# Reading an antibody interface on a Bradyrhizobium DUF3892 protein

The surface covered by this binder ran from a pair of strands and their connecting loop to a neighbouring helix. It was polar and rich in lysine and arginine, with a few acidic residues in loops. It belonged to a DUF3892 domain-containing protein from Bradyrhizobium, possibly to just one domain of it.

Target sequence: MAKRVRIRCINKTDRRSAHERIKNVGGLNSDGTRWKLSVKKTIRNLESREWEYYVEESGVTVEVIVATDGRHKYIKTTVDRIQPDNLLSLPEFP

Starting antibody Fv: VH: EVQLVESGGGLVQPGGSLRLSCAASGLTFSKYAMSWVRQAPGKGLEWVSVFFPIGITVNADSVKGRFTISRDNSKNTLYLQMNSLRAEDTAVYYCARHGLNSAMDVWGQGTTVTVSS VL: DIQMTQSPSSLSASVGDRVTITCRASQSVGFSLNWYQQKPGKAPKLLIYAADTLESGVPSRFSGSGSGTDFTLTISSLQPEDFAIYYCQEYNVDTGRSTFGPGTKVDIK

Every structure and outcome here came from computation, so better or worse binding means a prediction, never a measured affinity. Antibody residues carry H: or L: for the heavy or light chain, and target residues have no prefix. Numbering is sequential along each chain, rather than by an antibody scheme.

At the start, CDR-H2 lay over D31, G32 and T33, while CDR-H3 ran beside the strand bearing R34 and K36. The light chain met the helix at K41, R44 and N45, and also reached K3, D31 and E50. Each trial modified the current lead, the best design so far, and was compared with it.

## Trial 1: H:P53T and L:F31Y

With H:P53T and L:F31Y, the binder likely ranked far below the current lead, still the starting design. H:P53 in CDR-H2 had rested on G32, and L:F31 in CDR-L1 on K41, R44 and N45. Both replacements added a hydroxyl at a packing site, but the variant could not be placed reliably, and neither could be singled out.

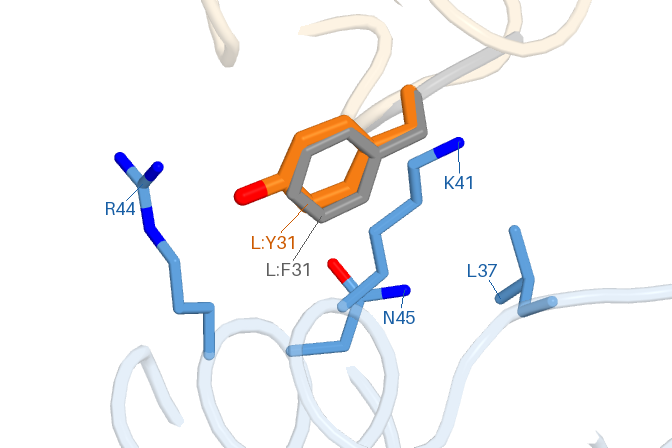
L:F31Y laid onto the earlier design's pose near L37, K41, R44 and N45, with the old side chain gray, the new one orange and target residues blue. The close-ups each come from a single predicted structure, whose polar contacts are dashed; the text goes by what most predictions agree on, which may be fewer bonds.

## Trial 2: L:S98T

L:S98T probably made a better binder, and it was carried forward. Neither serine nor threonine at this CDR-L3 position kept a steady contact with the target, although nearby L:V93 began to pack on N29. The branched threonine may have adjusted the loop's shape, but the contacts offered no direct explanation.

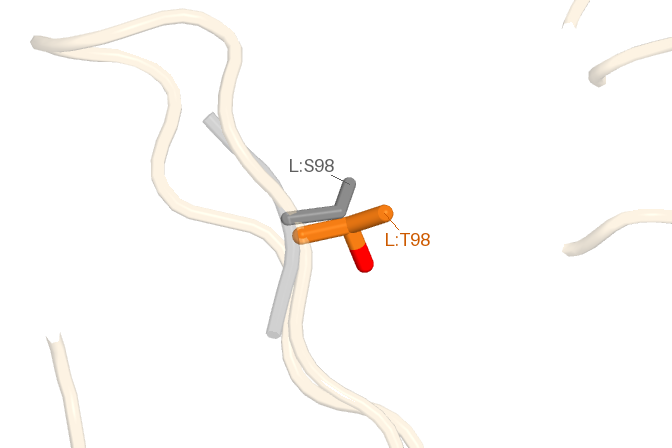
L:S98T, with no target residue close enough to be drawn.

## Trial 3: L:T53D and L:V93G

Once L:T53D and L:V93G were made, binding was likely to be better, and both joined the current lead. In CDR-L2, the threonine's hydrogen bond to K41 became a salt bridge, placing a second carboxylate by a lysine already paired with L:D52. In CDR-L3, glycine gave up the valine's packing on K3 and N29. Charge pairing was a plausible source of the gain, though glycine's backbone freedom could also have contributed.

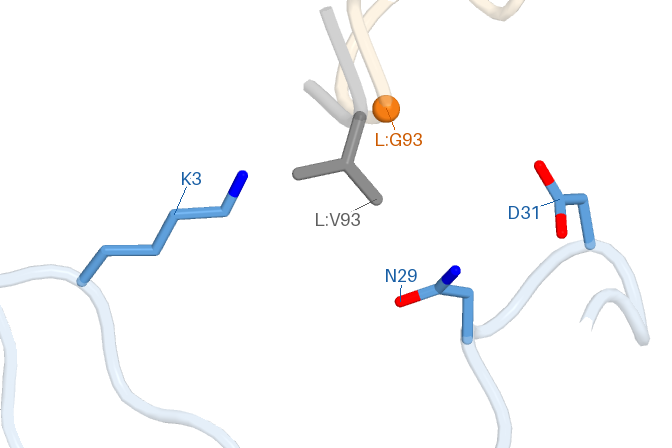
L:V93G with target K3, N29 and D31.

## Trial 4: L:F31T and L:Y91S

L:F31T and L:Y91S gave what was likely a far poorer binder than the current lead, with no dependable pose. L:F31 had covered the helix, and L:Y91 in CDR-L3 had hydrogen-bonded to D31. Small polar side chains presumably lacked the area and reach of these rings, though their effects could not be separated.

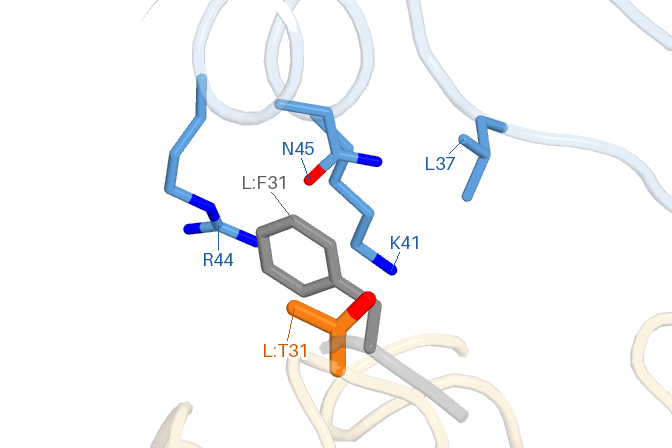
L:F31T with target L37, K41, R44 and N45.

## Trial 5: H:P53V and H:S102T

H:P53V and H:S102T lowered the predicted affinity. Valine packed on G32 as proline had, and threonine in CDR-H3 only grazed T33, like the serine before it. These nearly unchanged contacts did not account for the loss, and the pair was dropped.

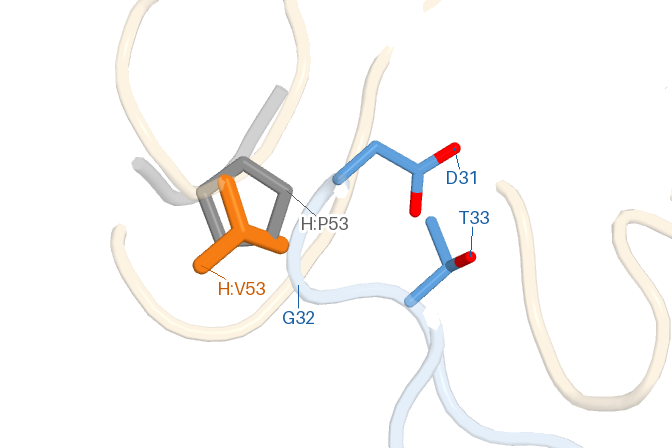
H:P53V with target D31, G32 and T33.

## Trial 6: L:F31Q

With L:F31Q, the binder likely fell far below the current lead. Glutamine kept the packing on K41 but lost that on R44 and N45, and framework residue L:S67 lost its hydrogen bond to R44. Lysine and arginine have long carbon stems that can lie against a flat ring. A narrow, flexible amide apparently covered them less well.

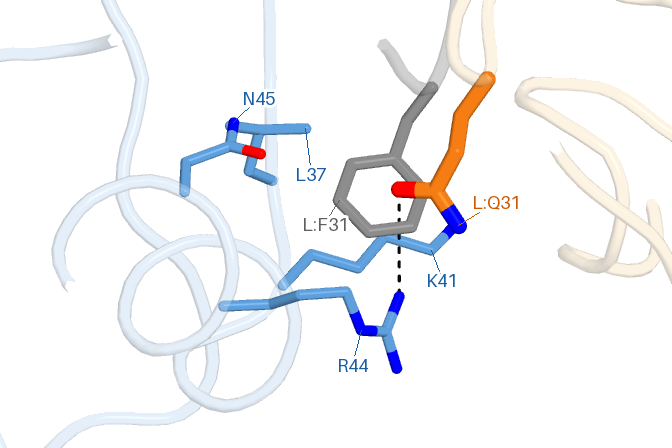
L:F31Q with target L37, K41, R44 and N45.

## Trial 7: H:I54T and L:D94N

H:I54T with L:D94N was probably a neutral change and was not kept. Threonine in CDR-H2 preserved the isoleucine's packing on D31 and added a hydrogen bond to that residue's backbone. In CDR-L3, the uncharged asparagine lost the salt bridge to K3 and hardly reached it. A gain may have cancelled a loss, or both may have mattered little.

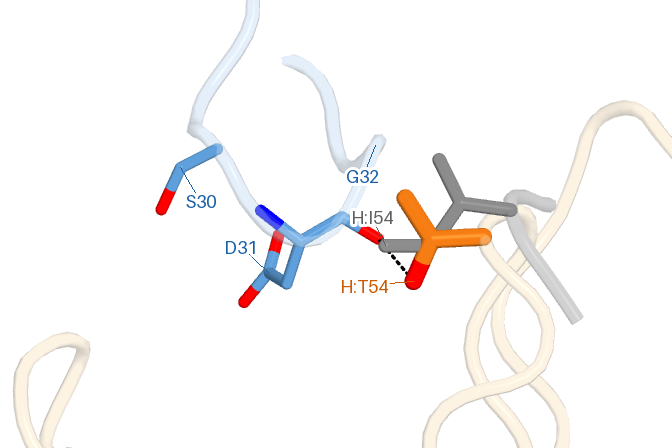
H:I54T with target S30, D31 and G32.

## Trial 8: H:S102G and L:F31Q

When H:S102G and L:F31Q were made, binding was likely to be far poorer, and no trustworthy pose emerged. H:S102 had only brushed T33, whereas L:F31 had spanned the helix face. Because the glutamine alone had caused a large predicted loss, this showed little about the glycine beyond its failure to compensate.

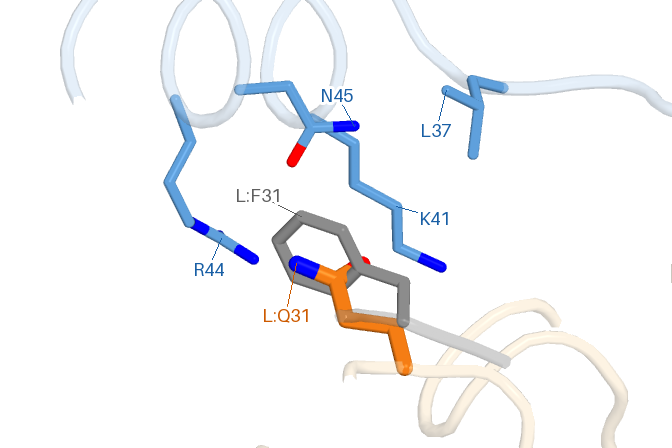
L:F31Q beside target L37, K41, R44 and N45.

## Trial 9: H:L100K and L:D94Q

H:L100K and L:D94Q yielded a likely much poorer binder, whose position on the target was uncertain. H:L100 in CDR-H3 had packed on R34 and K36, so lysine there risked repulsion. Glutamine meanwhile removed the charge that paired L:D94 with K3. Since losing that charge had been tolerated in trial 7, the lysine was the stronger suspect, though it was not isolated.

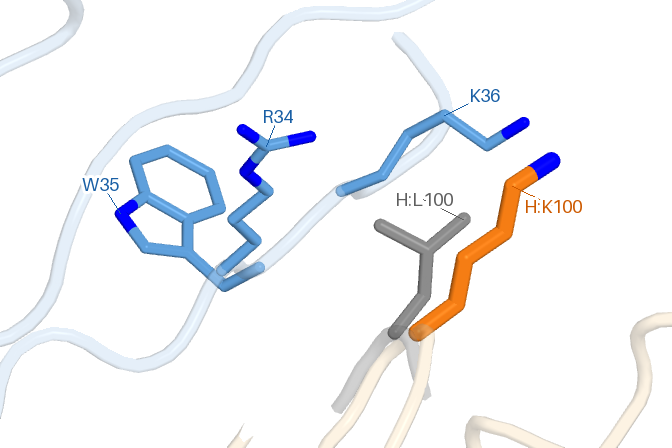
H:L100K laid onto the earlier design's pose near R34, W35 and K36.

## Trial 10: L:Y91R

L:Y91R left the predicted affinity about the same. The tyrosine's hydrogen bond to D31 became a salt bridge, yet the current lead stood. Burying charges costs favorable interactions with water, which may have offset the attraction. Either long side chain seemed an adequate partner for this aspartate.

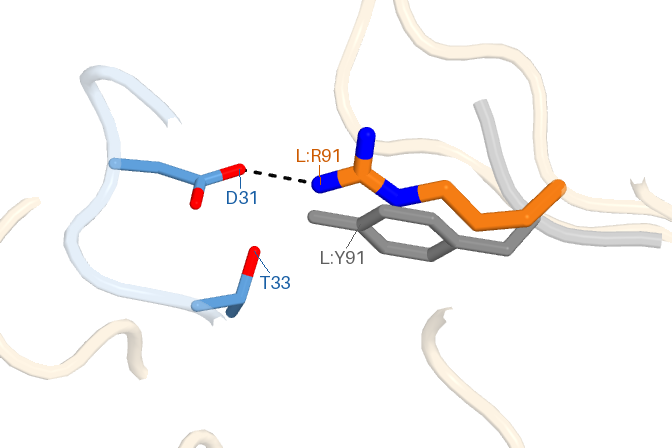
L:Y91R with target D31 and T33.

## Trial 11: L:F31M and L:D52G

With L:F31M and L:D52G, the binder likely ranked well beneath the current lead, by a large margin, and had no reliable pose. Methionine kept a nonpolar side chain but removed the ring that lay on the helix, while glycine removed the carboxylate that bridged to K41. Both affected the grip on the same lysine, and either could have driven the loss.

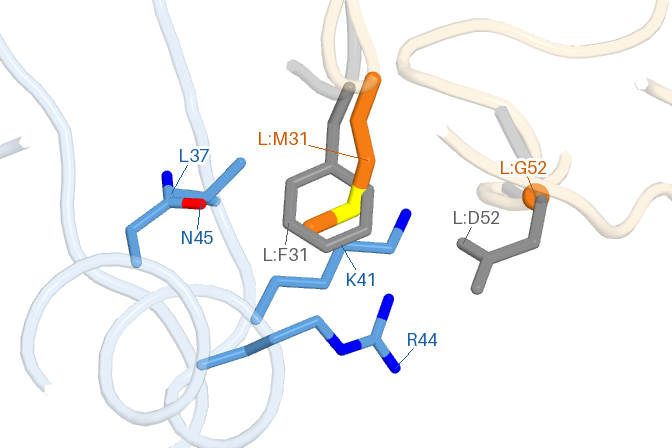
L:F31M and L:D52G with target L37, K41, R44 and N45.

## Trial 12: L:F31Y

L:F31Y alone was probably neutral and was not adopted. Tyrosine preserved the packing on K41, R44 and N45 and hydrogen-bonded to R44, while L:S67 lost its own bond to that arginine. This supported the idea that the ring was what mattered. It also pointed to H:P53T, or the combination, as the trouble in trial 1, although the current lead had since changed.

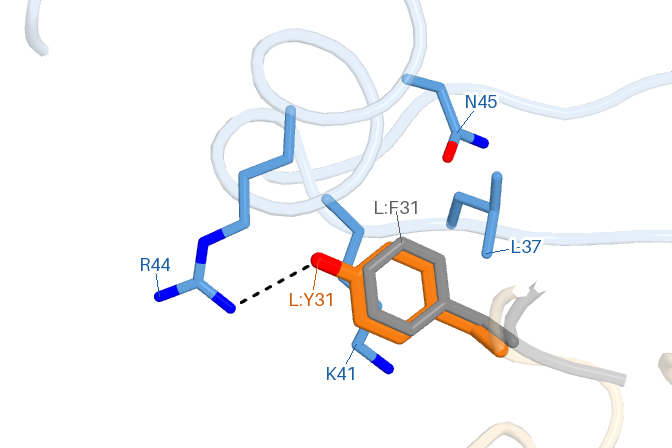
L:F31Y with target L37, K41, R44 and N45.

## Trial 13: H:P53A

After H:P53A, binding was likely to be comparable, so the current lead stayed. Unlike proline, alanine has a backbone NH, and a backbone-to-backbone hydrogen bond with D31 replaced the packing on G32. H:A33 gained packing on D31, H:F52 moved from T33 to S30, and H:L100 reached W35. However, H:I54 and L:Y91 lost their contacts with D31, so the gains and losses may have balanced.

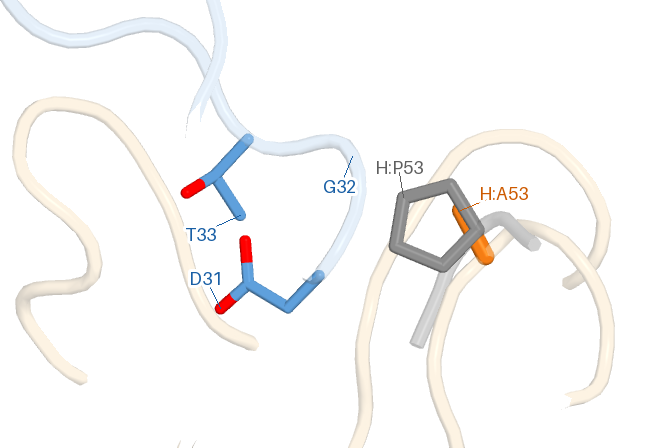
H:P53A with target D31, G32 and T33.

## Trial 14: L:F31Q and L:G93I

L:F31Q and L:G93I produced a likely poorer binder than the current lead. Glutamine packed only on K41, though it hydrogen-bonded to R44 as L:S67 let go. Isoleucine packed on K3 and N29, where glycine had no steady contact, and H:N101 gained packing on W35. The predicted loss was smaller than with L:F31Q alone, suggesting that isoleucine partly made up for the missing ring.

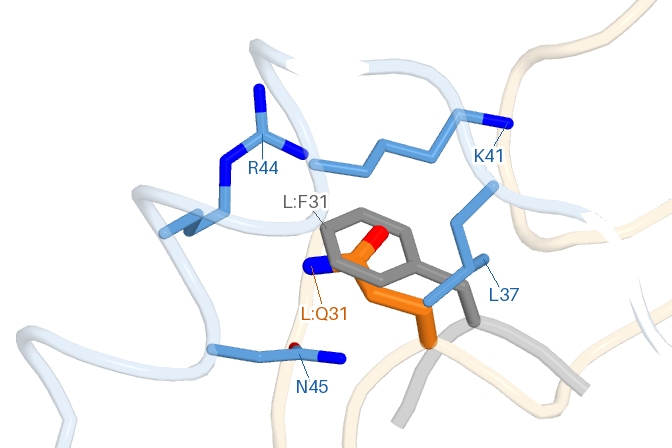
L:F31Q near target L37, K41, R44 and N45.

## Trial 15: H:N101W

H:N101W sharply lowered the predicted affinity and left the pose unresolved. This CDR-H3 asparagine had paired backbone to backbone with R34 and hydrogen-bonded to the backbone of K36. Such bonds demand a close, well-aligned approach to the strand. Tryptophan was probably too bulky for it and could not reproduce the small amide's geometry.

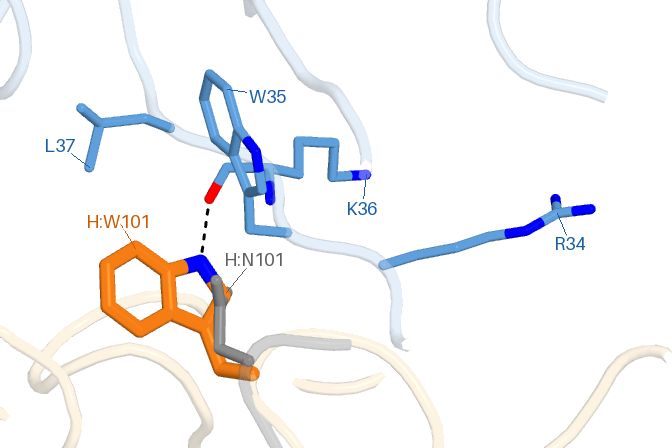
H:N101W with target R34, W35, K36 and L37.

## Trial 16: H:P53V and H:I54T

With H:P53V and H:I54T, the binder likely ranked above the current lead, and both were carried forward. Valine formed the backbone bond with D31 seen for alanine, while also packing on D31 and G32. Threonine made no steady contact where isoleucine had touched D31. As in trial 13, H:A33 gained D31, H:F52 traded T33 for S30, and H:L100 gained W35.

Neither replacement had brought a predicted gain with its earlier partner, and valine had lacked this backbone bond in trial 5. The smaller neighbour may have let it settle closer, but the credit belonged to the pair.

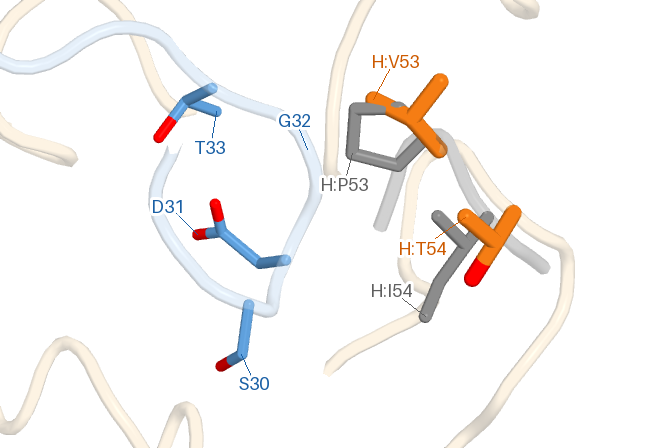
H:P53V and H:I54T with target S30, D31, G32 and T33.

## Trial 17: H:F52A and L:G30P

H:F52A with L:G30P probably made a far worse binder. Alanine in CDR-H2 still touched D31 but lost the ring's contact with S30. Around it, H:A33 and H:V53 stopped packing on D31, and H:S102 lost a hydrogen bond to it. In CDR-L1, proline packed on W51, where glycine had only skimmed N45 and W51, and L:S67 gained packing on R44. The losses around D31 suggested that the ring had supported its neighbours, though proline's rigidity could also have hurt.

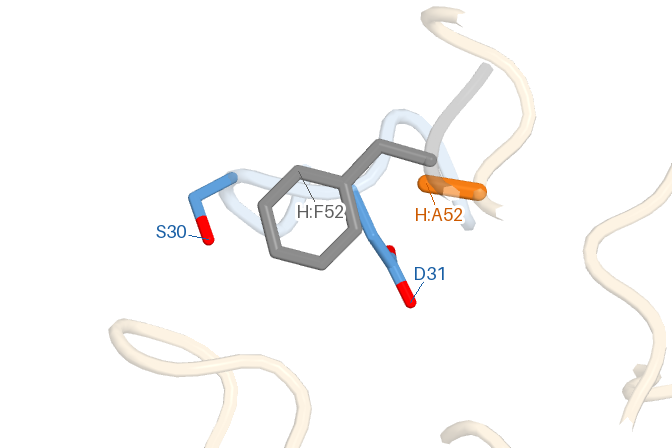
H:F52A with target S30 and D31.

## Trial 18: H:L100K and L:G96R

Once H:L100K and L:G96R were made, binding was likely to be far poorer. Leucine had packed on R34, W35 and K36, but lysine kept only K36, bringing like charges together. Arginine in CDR-L3 just brushed S30 and D31, little more than glycine's glancing contact with S30.

The pose shifted, bringing H:K31 and H:Y32 to R34 and returning H:F52 from S30 to T33. H:A33 lost its packing on D31, and H:V53 its backbone bond. Repulsion fitted both trials containing H:L100K, although neither tested it alone.

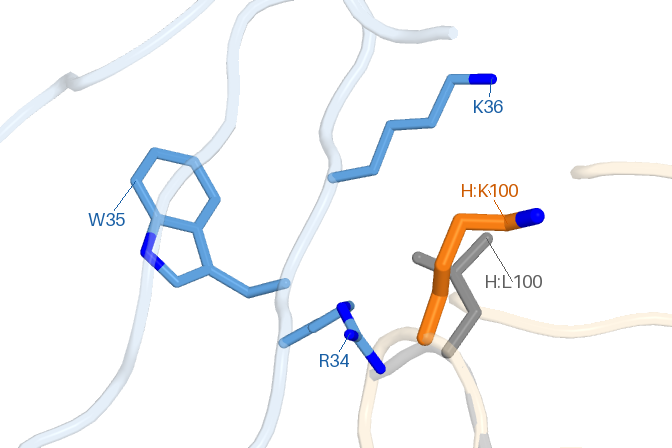
H:L100K with target R34, W35 and K36.

## The final design and what the target favors

The best design came from trial 16 and carried H:P53V, H:I54T, L:T53D, L:V93G and L:S98T. It was predicted to bind far better than the start, with a confidently modelled interface.

Final sequence: VH: EVQLVESGGGLVQPGGSLRLSCAASGLTFSKYAMSWVRQAPGKGLEWVSVFFVTGITVNADSVKGRFTISRDNSKNTLYLQMNSLRAEDTAVYYCARHGLNSAMDVWGQGTTVTVSS VL: DIQMTQSPSSLSASVGDRVTITCRASQSVGFSLNWYQQKPGKAPKLLIYAADDLESGVPSRFSGSGSGTDFTLTISSLQPEDFAIYYCQEYNGDTGRTTFGPGTKVDIK

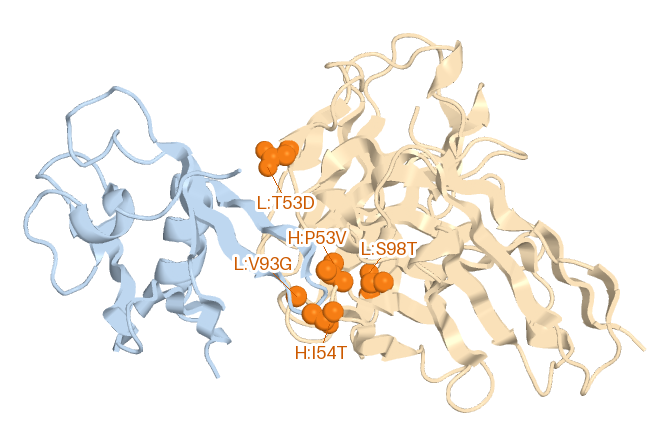
The whole final complex, with the target pale blue, the binder pale orange and side chains that differ from the start as orange spheres.

At the helix, the predictions favored an aromatic ring at L:31, either phenylalanine or tyrosine, lying across K41, R44 and N45. The best design paired this with aspartates at L:52 and L:53 for K41. Along the strand, the predictions favored nonpolar H:L100 over R34, W35 and K36, and compact H:N101 bonding to the target's backbone.

At the S30–G32 loop, they favored a close fit, with the ring of H:F52 beside the H:V53 and H:T54 pair. H:S102 and L:Y91 hydrogen-bonded to D31, and arginine was tolerated at L:91. The backbones of L:G93 and L:D94 bonded to S30, while the original salt bridge to K3 appeared dispensable.

The predictions argued against losing the ring at L:31 or putting a bulky residue at H:101. Less certainly, because these replacements came in pairs, they also disfavored a positive charge at H:100 and stripping the side chains from H:F52 or L:D52.